# Binding a strand edge on acyl-CoA thioesterase

The edge of a β-sheet offers backbone hydrogen bonds that water can satisfy too. A binder has to displace that water and also fit the mixture of oily, polar and charged side chains nearby. Here the edge belongs to acyl-CoA thioesterase from Methylocella sp., and its partner is a 63-residue minibinder. All structures and effects on binding are computed rather than measured.

Target sequence: MREKDSDAPEDYAFRTIERIRYADQDPQGHVNNVVFATYLEIGRTQALLPDFLLVENGAAFVVARLSIDFLAEMLWPGEVLIATRVGAVGRSSLQLEQALFQNGRRAARAESVLVLTDKETRRSRAISQAGRDWLAARMTPRAAT

Starting binder: GIVQVNIAFLARFFGGRIDIEIDPDGDTARIRFRNAPPDAEVRIRATFDDDSEEVVDLTLPAQ

In the starting model, the binder's second strand pairs with the target backbone at A64, L66, I68 and F70. Just before that strand, a binder loop holds F13 and F14 against target F70. Each design makes replacements in the incumbent, the best binder so far, and they carry forward only if the design improves on it.

## The loop and the paired strand

F14K is predicted to be harmful. Binder F14 lies against target F36, F70, A72 and E73, whereas the lysine variant cannot be placed reliably. A flexible, charged side chain is probably a poor substitute for a ring among aromatic neighbours, even with a glutamate nearby.

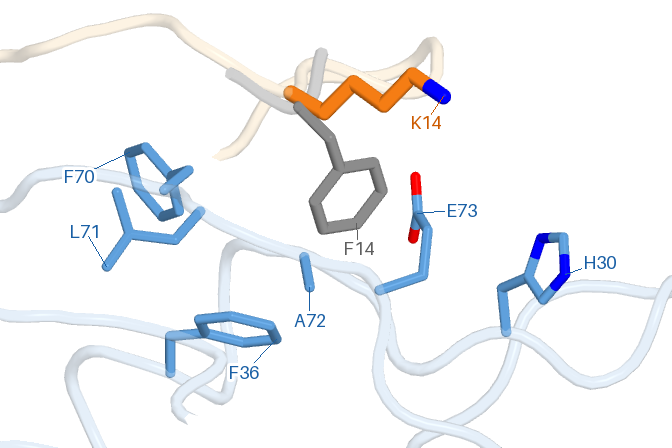
F14K, with the old side chain in gray, the new in orange, and target residues including F36, F70 and E73 in blue. Throughout, dashed lines are the polar contacts of just the one model drawn; the text counts only contacts that most of the models share.

For L10Q+I18A, the prediction is harmless but no better, so neither replacement is kept. Binder loop position 10 has no consistent partner either way. In the second strand, A18 keeps the backbone bond to target I68 but loses the contact with F70. New contacts, from binder Q4 to target E41 and binder I22 to target V63 and A64, may compensate.

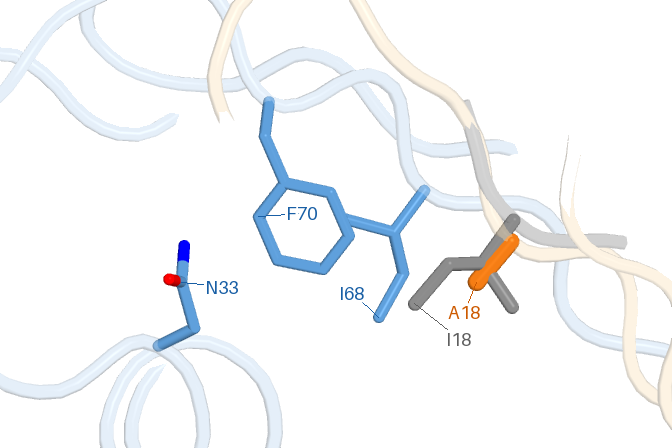
I18A beside target N33, I68 and F70.

I7V+F9L+D19E+V55I is also predicted to be harmless, and the incumbent stays. Binder position 7 still grazes target V34, and position 55 stays off the interface. Binder L9 trades target F70 for a faint touch on N33, while binder E19 rests against target S67 without aspartate's hydrogen bond. Neither lost interaction seems essential here.

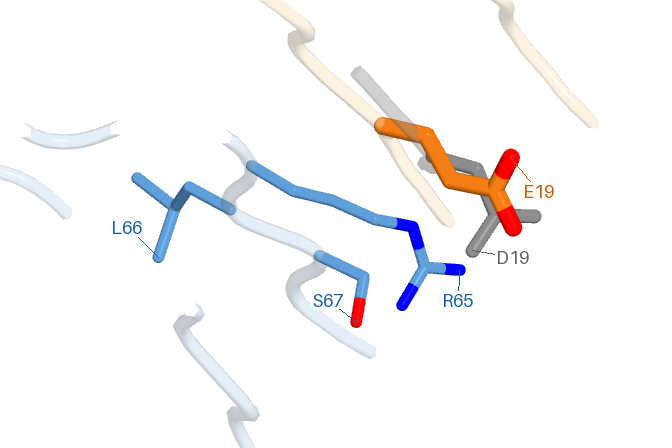
D19E beside target R65, L66 and S67.

F14A comes out as harmful in the prediction. A methyl group cannot fill the ring's space beside target F36 and F70, and no dependable binding arrangement emerges. Since lysine and alanine both fare poorly, losing the ring is the likely common cause.

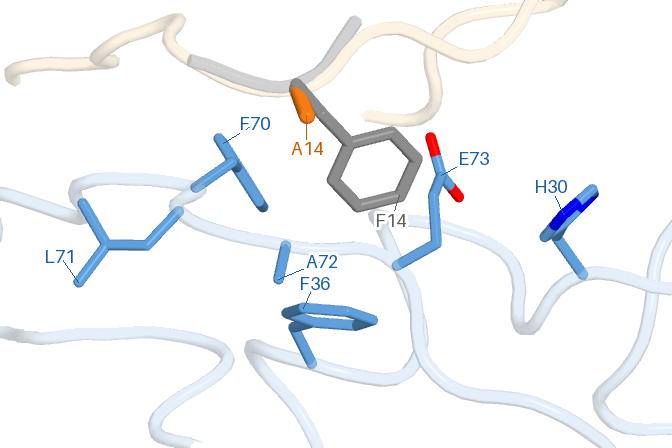
F14A among target F36, F70, A72 and E73.

Together, I7L+F9Y+D19H+I22V are predicted to be harmful. The original residues, spread over the first two binder strands, meet target V34, F70, S67 and A64 respectively. The new complex is too uncertain to show which replacement is responsible.

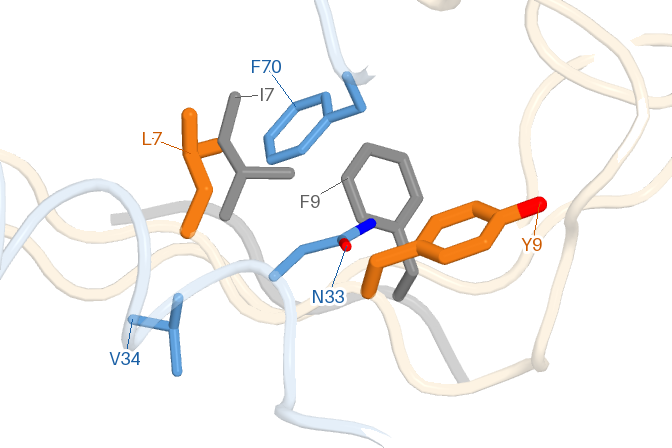
F9Y and I7L near target N33, V34 and F70.

## The two ends of the interface

V3M is predicted to be helpful, and this design becomes the incumbent. Neither side chain, at the start of the binder's first strand, consistently reaches the target, but neighbouring I2 gains contacts with target V62 and R122. The benefit may be indirect, through the way the binder's N-terminus settles.

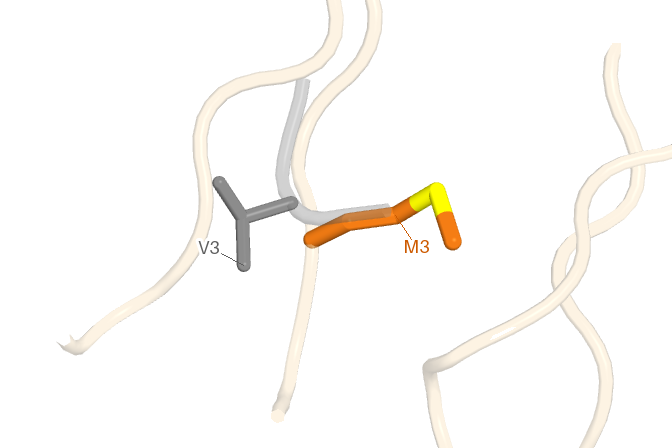
V3M, with no target residue near enough to draw.

The prediction for F13L+I18V+D19V+E21D is harmful. Binder L13 still meets target F70 but loses a backbone hydrogen bond to N33, and binder V18 no longer reaches F70. Binder V19 gives up the hydrogen bond to target S67 and leans on R65, with which binder D21 forms a salt bridge. The recent I2 contacts also disappear. These losses apparently outweigh the bridge and new contacts along the first strand.

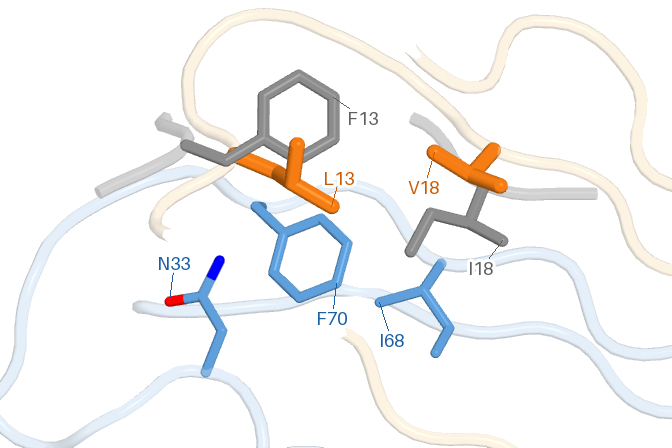
I18V and F13L beside target N33, I68 and F70.

Q4K+G15K+I31V+V55I is predicted to be helpful, and all four replacements join V3M in the incumbent. Binder K4 forms a salt bridge with target E41, where glutamine has no regular partner. In the loop, K15 lies against target L71 in place of glycine's backbone bond to F70. Binder F13 gains contacts with target N33, F36 and A72, while binder R12 lets go of target H30 and E73. Binder positions 31 and 55 remain off the interface. The charge pair and the reseated loop are plausible causes, though neither is tested alone.

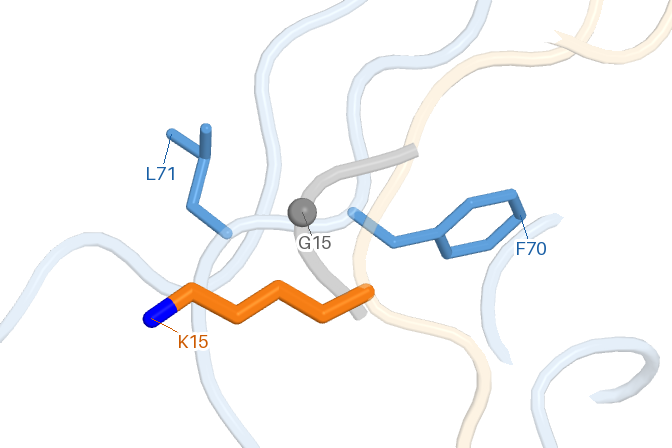
G15K next to target F70 and L71.

## The first strand and the polar contacts

F9V+R12Y+I22V+D49E has a harmful predicted effect. Binder V9 stays against target N33 and adds a backbone hydrogen bond to N32, binder Y12 meets target Q28, and binder V22 remains paired with target A64. However, binder E49 loses aspartate's salt bridge to target R122 despite its identical charge, and binder F14 leaves target F70. Either loss could explain the result.

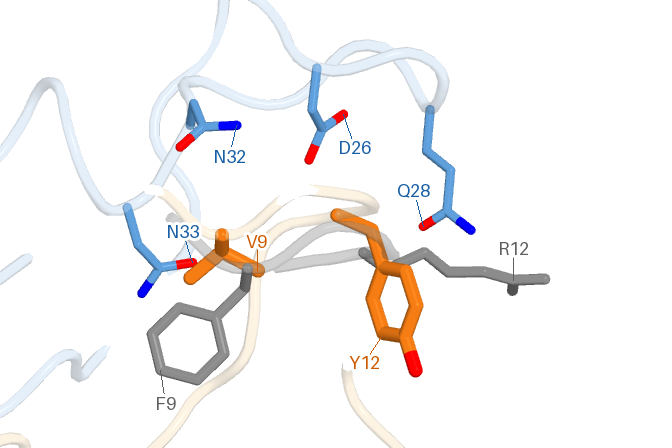
F9V and R12Y near target D26, Q28, N32 and N33.

F9H+R17L is likewise predicted to be harmful. Binder R17, in the paired strand, makes a hydrogen bond to target S67 and a salt bridge to D69. Leucine still touches D69 but can make neither bond, which probably leaves a poor match for this polar surface. Binder H9 also slips from target N33 to skim V34, and binder F14 again loses target F70, so the cause may be shared.

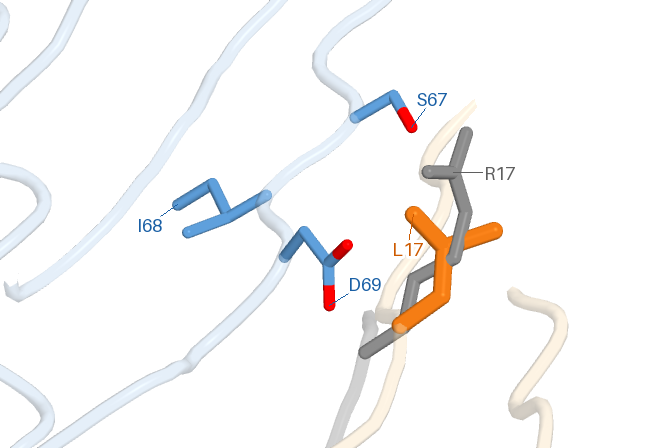
R17L opposite target S67, I68 and D69.

I7V+A8D is predicted to be helpful and is carried forward. In the binder's first strand, V7 brushes target V34 just as isoleucine does, while D8 makes fuller contact with it than alanine. Further away, binder I2 gains a backbone hydrogen bond to target R122, and binder M3 settles on target V62. I7V also appears in an earlier neutral design, which hints at A8D as the contributor without establishing it.

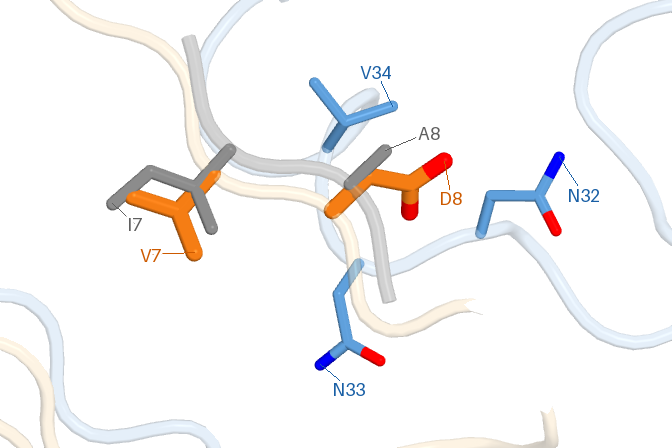
A8D and I7V beside target N32, N33 and V34.

M3W+G16R is strongly harmful by prediction. Where binder M3 meets only target V62, tryptophan also reaches A60, K119 and R122, and binder R16 keeps the backbone bond to target F70. Other contacts appear too, but binder I2, N6 and F9 lose their holds on target R122, V34 and N33 respectively. The added bulk at either position may be shifting the first strand into a less favourable fit.

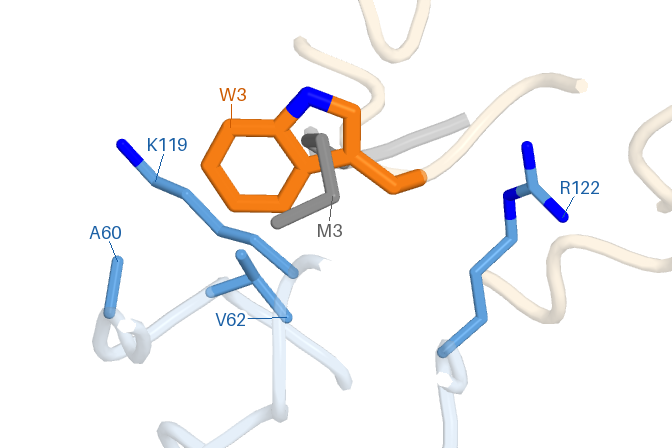
M3W near target A60, V62, K119 and R122, with the old binder laid onto the new pose.

M3F+D19S is predicted to be harmful. Binder F3 loses methionine's contact with target V62, and binder I2 loses its bond to target R122. Binder S19 keeps a hydrogen bond to target S67, but neighbouring R17 loses its own. Flexible methionine may suit position 3 better than a ring, although both aromatic variants come with another replacement.

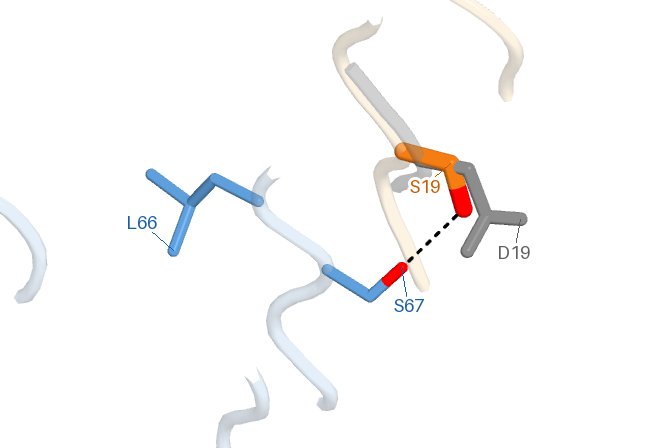
D19S beside target L66 and S67.

## The surface around target V34 and F70

With F13N+I18F, the predicted effect is severely harmful. In the incumbent, binder F13 nestles among target N33, F36, A72 and E73, and binder I18 covers target I68 and F70. The variant has no trustworthy placement. Asparagine removes much nonpolar surface and phenylalanine may crowd the paired strand, but these effects cannot be separated.

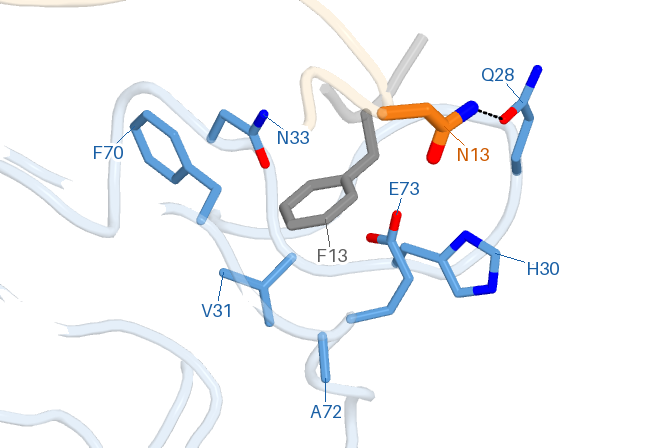
F13N among target residues including N33, F70, A72 and E73.

D8E+F13Y+F14L+I20L is predicted to be very harmful as well. These conservative replacements alter both loop phenylalanines, along with binder D8 against target V34 and binder I20 against target L66. The resulting model is too uncertain for its contacts to explain the decline, though a loop sensitive to side-chain shape would fit the earlier results.

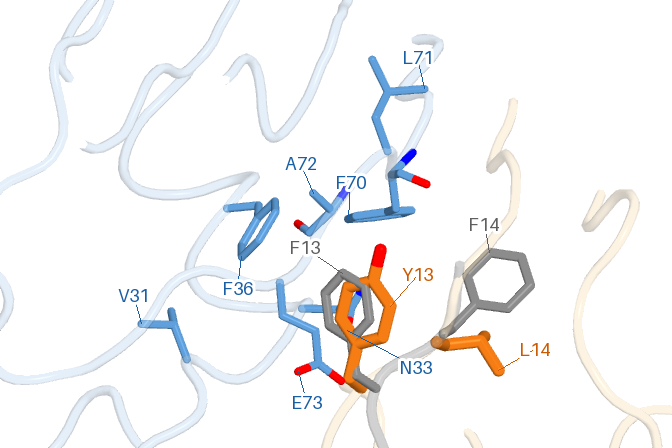
F13Y and F14L near target N33, F36, F70 and A72.

On its own, V7L is predicted to be strongly harmful. Both side chains only graze target V34, yet contacts change widely. Binder M3 leaves target V62 as binder I2 moves there from target R122, binder N6 leaves target V34, and binder F13 picks up target D26 and F70. Valine and isoleucine are β-branched and favour strands, so leucine may disturb the binder's own structure here.

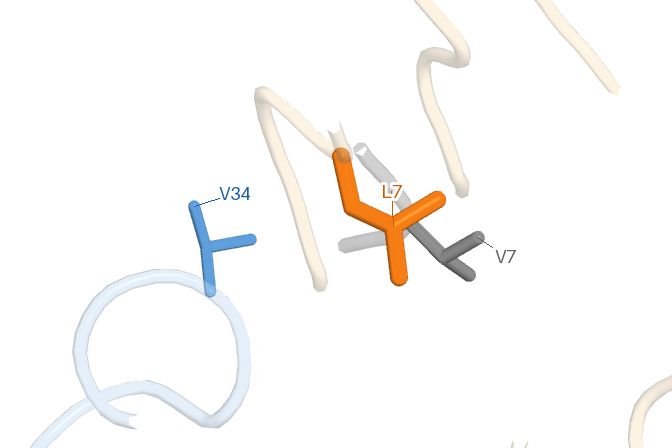
V7L beside target V34.

## The assembled interface

The best design carries V3M+Q4K+I7V+A8D+G15K+I31V+V55I. It is predicted to be far better than the starting binder, and its interface is modelled with confidence.

Final binder: GIMKVNVDFLARFFKGRIDIEIDPDGDTARVRFRNAPPDAEVRIRATFDDDSEEIVDLTLPAQ

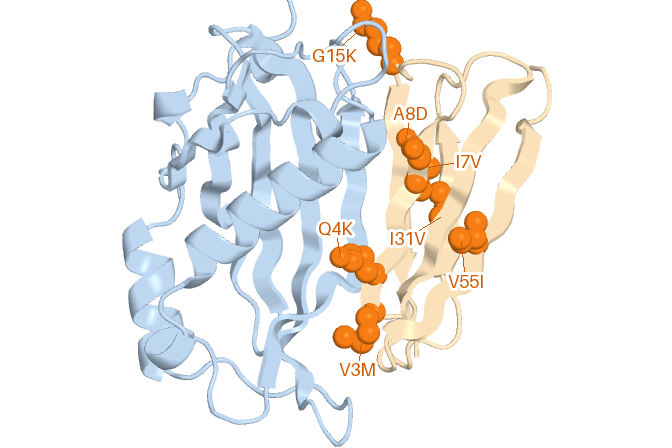
The whole final complex, with the target in pale blue, the binder in pale orange and the changed side chains as orange spheres.

The predictions favour a binder whose positions 16, 18, 20 and 22 pair with the target backbone from F70 to A64. On that strand, nonpolar I18 and I20 cover target I68, F70 and L66, while polar R17 and D19 serve target D69 and S67. Positions 18 and 19 show some tolerance. The preceding loop does best with phenylalanine at 13 and 14, against the target patch around F36 and F70.

Elsewhere, the favoured binder has methionine at 3 by target V62, lysine at 4 opposite target E41, aspartate at 8 by target V34, lysine at 15 along target L71, and aspartate at 49 opposite target R122. Of these, only the methionine is tested alone. The clearest things to avoid are losing the ring at binder position 14 and putting leucine in place of a β-branched residue at 7. Combined replacements also argue, less firmly, against aromatics at 3, substitutes for F13 and a nonpolar residue at 17.